Shaping a nanobody against an Lrp/AsnC family regulator

The starting design is a nanobody that lies against helices and loops of an Lrp/AsnC family leucine-responsive transcriptional regulator from Pedobacter duraquae.

Target: MITQSESTMSKKQEKLDQTDIDILNILQEDGSKTQKEIAGILRRPISGIYDRLKKLERLCGIDRYHIKLDRTKFQKSFDVQILVRLKNNDAGAISSFKTMIQDLPSIYECCRMSGSWDFVLKGNFKYVGELRQLIEHDFEKCPLIKRTAQLIILDKVEFSRPVSLDDIDGIGQDTNNFGPAYTRFYKPLTAN

Starting nanobody: EVQLQASGGGLVQAGGSLRLSCAASGSISSFNILAWYRQSPGKERELVAKSLGDYLEYADSVKGRFTISNDAAKNTVDLQMNSLKPEDTAVYYCNAYRFWSRRSSGPSYDVWGQGTQVTVSS

Computed backbone of the complex, before any changes:
């Protein structure tokens, strides 16, 4: 029973109604909207919006908020996609690789791939020497890695794509959540 | 700053066993990769065994006969060598490597021990 902690009034799951969905869509468009602004948009009392926001934060996995900085106002750097092929694809090798890369300061994303490559990494580097140190020394010493390829990212097109709320029961409730390739999308900290 | 010292070499008959040990002057657990290499006369240094955490890699020529392990209590990395062959005769070197990490403020760190001679007679 997922909500066994207190909702003792009934066994009904806390379901999202249309007003809850409207609040989520407003926040997906602009996460900085205040309760007063949301109440005004929806023509509802602020107290009702407050109660609904508390429910939504608990139920819908609102994880965290991030700011987006203009990287050109700071030290110049560049992003790289690093494709990685492991020597072995067994579970131990995959687990060891995932653990290792989480401790690397320049790497901020790791995706496990299907096909010819086992992982794609994204990293941010201040200069080419930093990238070369990672590839030619750290990765060269690593017993897990068979080969790599590096693709410097020349440009990014960033946008927010809202989660579709047309069918709430279909969002992440399937026992095969990884069947359809549907990923929640939030603004990244290092976008743009 | 960290020094490695290999020991345990010697003369052994074919089919015998030997255990090499590499003691570190600093914490061995601060390194990501622990390894043993060997060099026979007239040949280049070659990998024998390497570890990254629980992941282990062995040269094909020693697989099933040699085991790399660490001993946190003794602060050593060891190489158990069983079923030794004359072809295993070499100077054995231990190595430790630490990536440049979020916890480390310095560049990658690669340290080598002095060699220890292993001689396997027929």

Numbering is sequential along each chain, not an antibody scheme. The nanobody's CDR1 and CDR2 gather around the target's Pro143, while CDR3 reaches the target's Asp103, Asp138 and Lys141. All structures and binding changes here are computed predictions, not observations. Every mutation is in the nanobody, and each mutant is built on and compared with the best design so far.

Problem. What is the verdict on phenylalanine in place of Tyr55 with aspartate in place of Arg102?

Solution. Predicted to be neutral, so neither is kept. Phe55 still packs against the target's Ala93, Pro143 and Leu144 but loses the hydrogen bond to Asn88. Asp102 gives up arginine's hydrogen bonds to the target backbone around Pro105. These bonds may be dispensable, or offset by new contacts from the nanobody's Leu52 and Trp100.

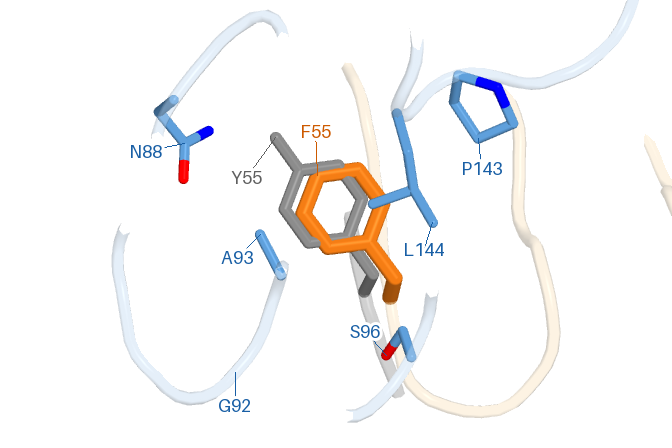
Phenylalanine in place of Tyr55 near the target's Asn88, Ala93 and Pro143, with the old side chain gray, the new one orange and target residues blue. The close-ups each come from a single predicted structure, whose polar contacts are dashed; a bond that most other predictions lack is treated as absent in the text.

Problem. Is complex formation favored by valine in place of Ile33 with leucine in place of Asp110?

Solution. Strongly disfavored in the prediction, with no reliable pose. Ile33 in CDR1 rests on the target's Lys141 and Pro143, and Asp110 in CDR3 forms a salt bridge with that lysine. Shortening one and removing the other's charge may leave Lys141 poorly held.

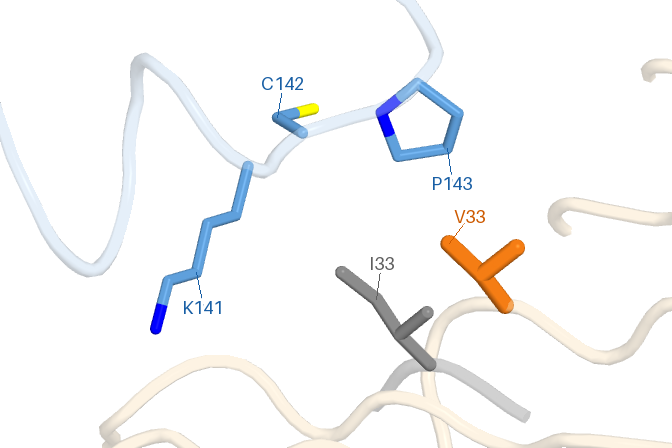
Valine in place of Ile33, beside the target's Lys141 and Pro143.

Problem. Is leucine in place of Gly53 a gain, a loss or neutral for binding?

Solution. Neutral as modelled, and not kept here. Glycine makes no lasting contact from this CDR2 position, whereas leucine reaches the target's helical Ser96 and Thr99. There seems to be room, but filling it brings no clear benefit.

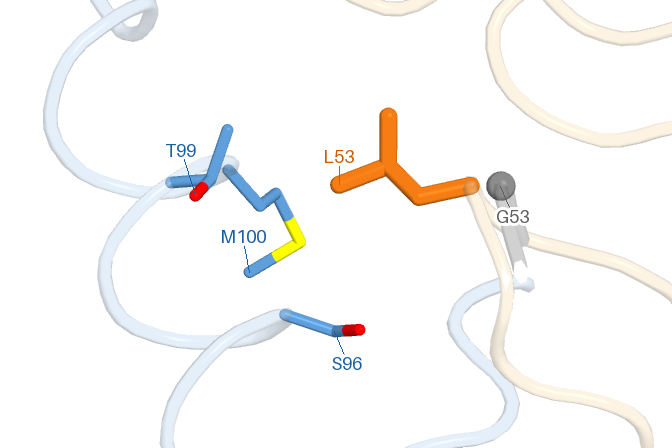
Leucine in place of Gly53, near the target's Ser96, Thr99 and Met100.

Problem. Does arginine in place of Tyr55 with asparagine in place of Tyr97 help or hurt?

Solution. It is predicted to hurt badly, leaving the placement uncertain. Tyr97 in CDR3 hydrogen-bonds to the target's Asp138 and lies against Lys141. Asparagine may be too short for that, while arginine brings charge to Tyr55's nonpolar patch.

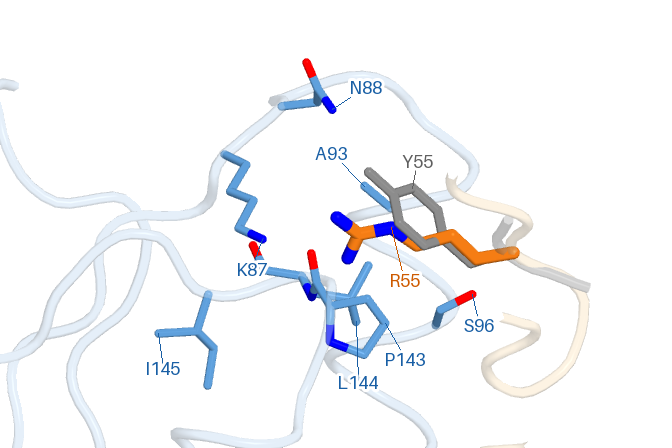
Arginine in place of Tyr55, overlaid on the earlier pose near the target's Asn88, Pro143 and Leu144.

Problem. How do you judge serine in place of Tyr55 with tyrosine in place of Phe99?

Solution. Highly detrimental by prediction, and no convincing complex forms. Serine lacks the ring that covers the target's Pro143 and Leu144. Phe99 nestles against the target's Met100 and Leu104, where an added hydroxyl might be unwelcome.

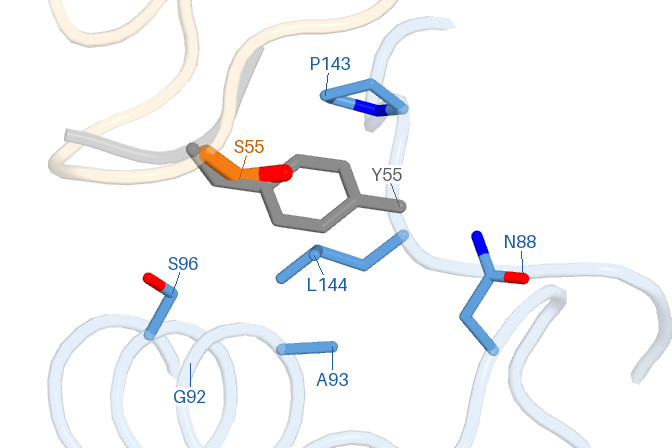
Serine in place of Tyr55, overlaid on the earlier pose near the target's Ala93, Pro143 and Leu144.

Problem. Do leucine in place of Ile33 and tyrosine in place of Arg103 favor the complex?

Solution. The model disfavors it. Leu33 keeps the target's Lys141 but loses Pro143, perhaps because it branches differently. Tyr103 finds no stable partner, and the salt bridge to the target's Asp103 passes to the nanobody's Arg102.

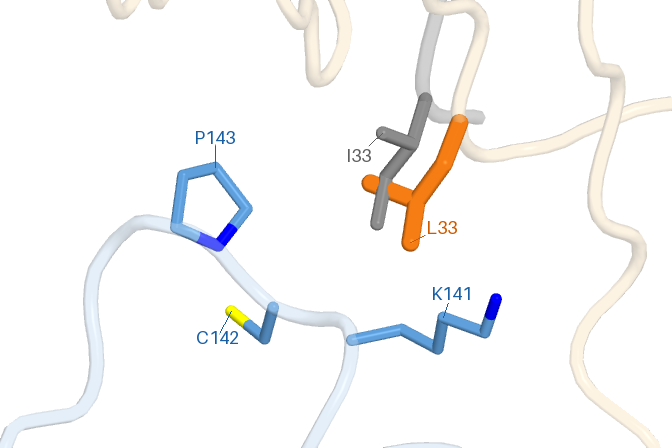
Leucine in place of Ile33, beside the target's Lys141 and Pro143.

Problem. Would you label aspartate in place of Tyr97 with valine in place of Trp100 a gain, a loss or neutral?

Solution. A large predicted loss, without a dependable pose. Aspartate swaps a hydrogen-bonding ring for a negative charge near the target's Asp138, which may repel it. Valine removes the ring that touches the target's Glu130.

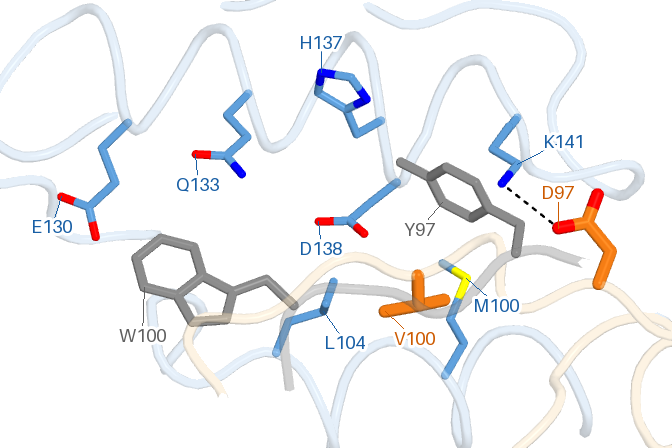
Aspartate in place of Tyr97 and valine in place of Trp100, near the target's Glu130, Asp138 and Lys141.

Problem. Does it help or hurt to put arginine in place of Tyr97 and histidine in place of Arg102?

Solution. It hurts greatly in the model, which cannot settle on a pose. Arginine could suit the target's Asp138 but might repel Lys141. Arg102's contacts have already gone once without net cost, so suspicion leans toward position 97.

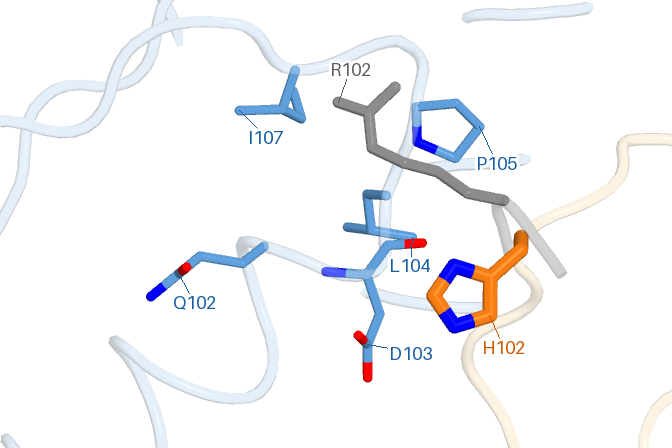
Histidine in place of Arg102, near the target's Asp103, Leu104 and Pro105.

Problem. What is the verdict on methionine in place of Lys50 with glutamate in place of Tyr97?

Solution. Predicted to be detrimental. Met50 in CDR2 still touches the target's Pro143 but cannot make lysine's hydrogen bond to the Lys141 backbone. Glu97 holds none of tyrosine's contacts. The nanobody shifts, and its Glu57 loses a salt bridge to the target's Lys87.

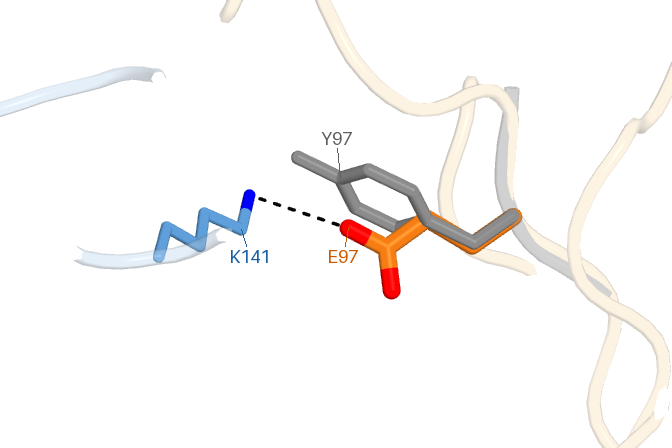
Glutamate in place of Tyr97 near the target's Lys141, with the old nanobody overlaid on the new pose.

Problem. Is the complex favored or disfavored by leucine in place of Lys50 with isoleucine in place of Tyr97?

Solution. Heavily disfavored by prediction, with no trustworthy arrangement. Neither new side chain can donate a hydrogen bond, so the links to the target's Lys141 backbone and Asp138 presumably both go.

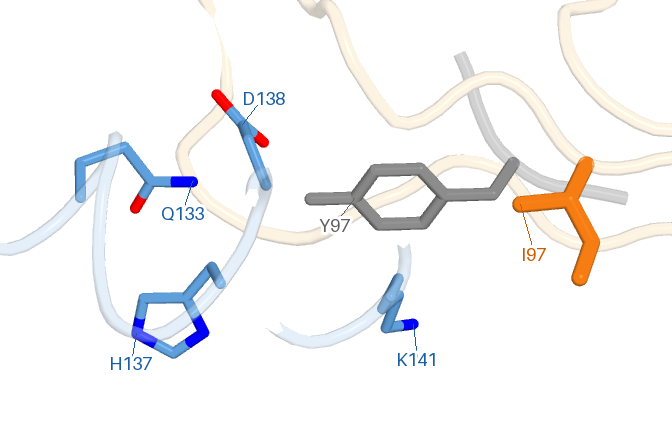
Isoleucine in place of Tyr97, near the target's Asp138 and Lys141.

Problem. Gain, loss or neutral: serine in place of Arg102?

Solution. A predicted gain, and this becomes the best design so far. Serine only grazes the target's Asp103 to Pro105, where arginine made hydrogen bonds. However, the backbones of the nanobody's Trp100 and Ser101 now bond to the target's Asp138, while its Ser108 lets go. A small residue may let CDR3 settle more favorably.

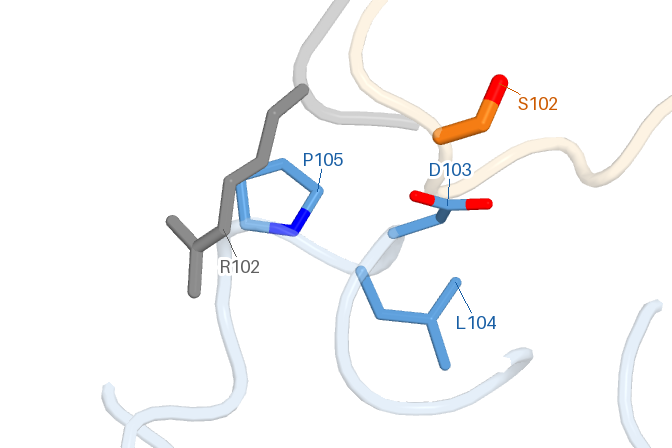
Serine in place of Arg102 near the target's Asp103, Leu104 and Pro105, with the old nanobody overlaid on the new pose.

Problem. Does leucine in place of Tyr55 with serine in place of Arg103 help or hurt?

Solution. It is expected to hurt severely, and the pose becomes doubtful. Leucine is nonpolar but lacks tyrosine's flat face for the target's Pro143 and Leu144. Serine may be too small to cover the target's Pro105, where Arg103 now rests.

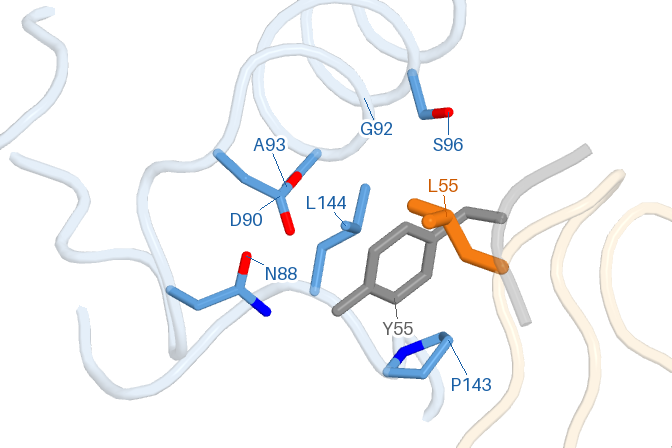
Leucine in place of Tyr55, near the target's Ala93, Pro143 and Leu144.

Problem. How do you judge leucine in place of Gly53 with histidine in place of Trp100?

Solution. Beneficial as computed, and both are carried forward. Leu53 lies against the target's Ser96, Thr99 and Met100. His100 keeps tryptophan's packing on the target's Gln133 and backbone bond to Asp138, and trades a side-chain hydrogen bond to Gln133 for one to Asp138. Leucine alone was neutral, but in a different background, so the credit stays with the pair.

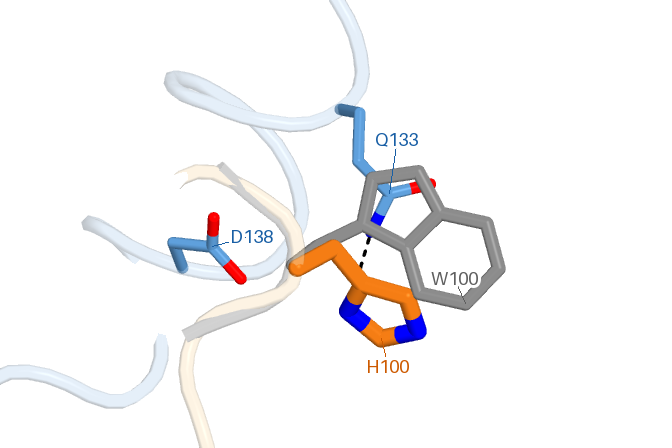
Histidine in place of Trp100, beside the target's Gln133 and Asp138.

Problem. Is complex formation favored by asparagine in place of Ser101 with tryptophan in place of Arg103?

Solution. Favored in the prediction, and both are kept. Asn101 gives up serine's side-chain bond to the target's Asp138 but keeps the backbone one, and its longer amide reaches Leu104 and hydrogen-bonds to Ser106. Trp103, like arginine, lies on the target's Pro105 and bonds to the Asp103 backbone. Rings often suit proline, though either mutation could be responsible.

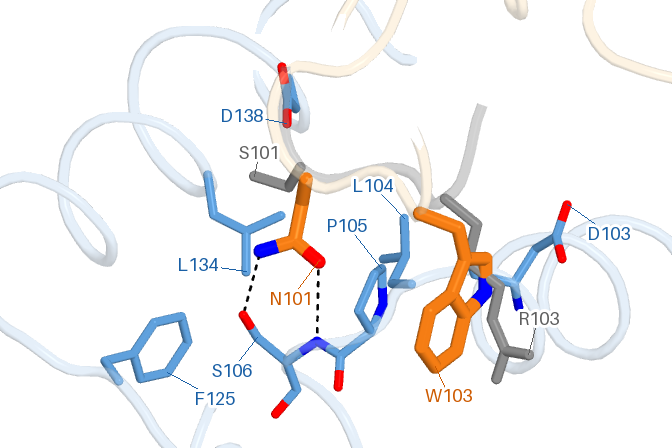
Asparagine in place of Ser101 and tryptophan in place of Arg103, near the target's Asp103, Pro105, Ser106 and Asp138.

Problem. Is glutamate in place of Ser102 a gain, a loss or neutral?

Solution. A predicted loss. Serine brushes the target's Pro105, while glutamate makes no persistent contact. Neighboring Asn101 loses the target's Leu104 and Ser106, suggesting that the larger, charged side chain unsettles the loop.

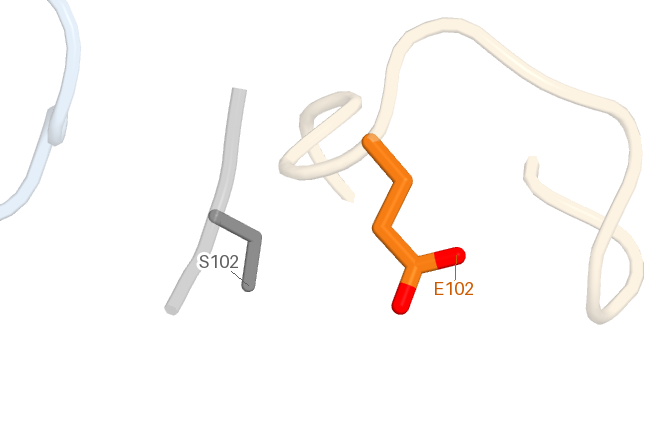
Glutamate in place of Ser102, with the old nanobody overlaid on the new pose and no target residue close enough to draw.

Problem. Does aspartate in place of Ile33 help or hurt?

Solution. It hurts sharply in the model, leaving no credible pose. Although the target's Lys141 is nearby, isoleucine's role appears to be nonpolar packing against that side chain and Pro143, which a short carboxylate cannot supply.

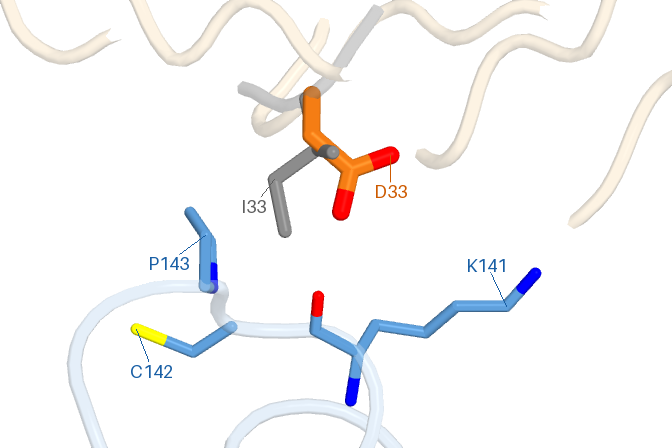
Aspartate in place of Ile33, overlaid on the earlier pose near the target's Lys141 and Pro143.

Problem. What is the verdict on asparagine in place of Glu57 with lysine in place of Asn95?

Solution. Predicted to be very detrimental, with the placement unresolved. Asn57 cannot form glutamate's salt bridge to the target's Lys87. Asn95 in CDR3 just skims the target's Lys141, so lysine there may bring like charges together.

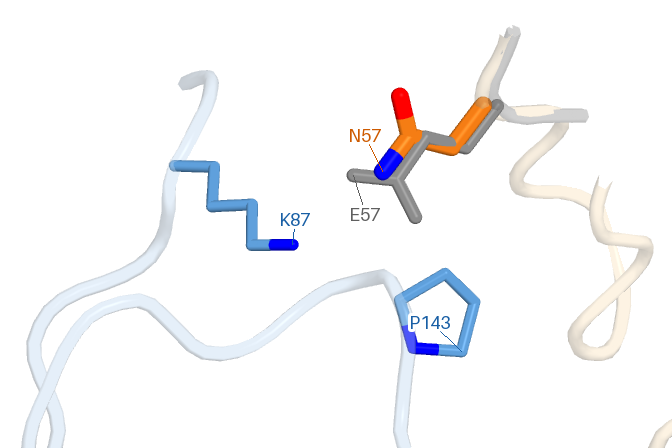
Asparagine in place of Glu57, overlaid on the earlier pose near the target's Lys87 and Pro143.

Problem. Do glutamate in place of Tyr55 and tryptophan in place of Tyr97 favor the complex?

Solution. The model strongly disfavors it and finds no firm pose. Glutamate puts charge on the patch around the target's Leu144. Tryptophan is aromatic, but bulkier and without the hydroxyl that suits the target's Asp138.

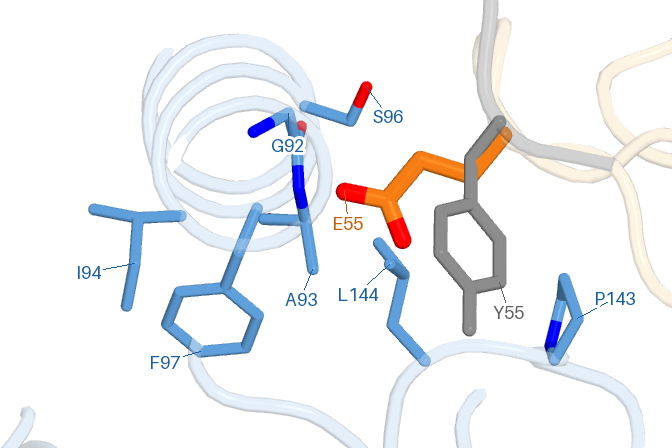
Glutamate in place of Tyr55, overlaid on the earlier pose near the target's Ala93, Pro143 and Leu144.

The best design overall carries Leu53, His100, Asn101, Ser102 and Trp103. It is predicted to bind far better than the start, with a confidently modelled interface.

Final nanobody: EVQLQASGGGLVQAGGSLRLSCAASGSISSFNILAWYRQSPGKERELVAKSLLDYLEYADSVKGRFTISNDAAKNTVDLQMNSLKPEDTAVYYCNAYRFHNSWSSGPSYDVWGQGTQVTVSS

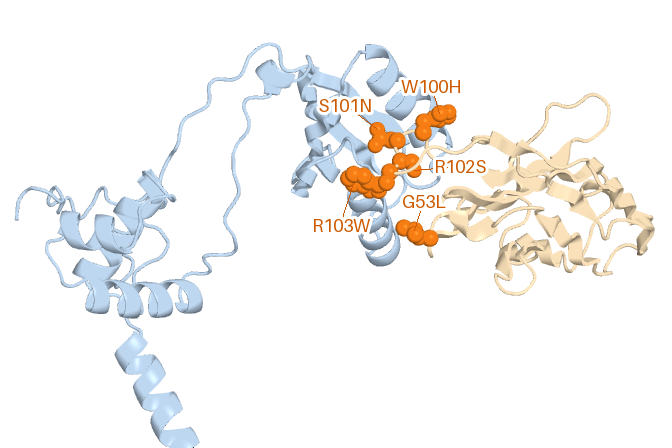
The final complex, with the target pale blue, the nanobody pale orange and side chains that differ from the start as orange spheres.

What does this target want? The predictions favor nonpolar cover around its Pro143, from the nanobody's Ile33, Leu52 and an aromatic ring at 55, and around its Met100, from Leu53 and Phe99. They favor keeping the nanobody's Glu57 opposite the target's Lys87, and its Lys50 and Asp110 bonded to the backbone and side chain, respectively, of the target's Lys141.

The target's Asp138 appears to want hydrogen-bond donors, supplied by Tyr97, His100 and the CDR3 backbone. Further along that loop, the predictions favor an amide at 101 for the target's Ser106, a small serine at 102, and tryptophan at 103 over the target's Pro105.

They argue against aspartate at 33, glutamate at 102, losing the ring at 55 and replacing Tyr97. The last two warnings are less certain, because those positions only ever changed alongside another mutation.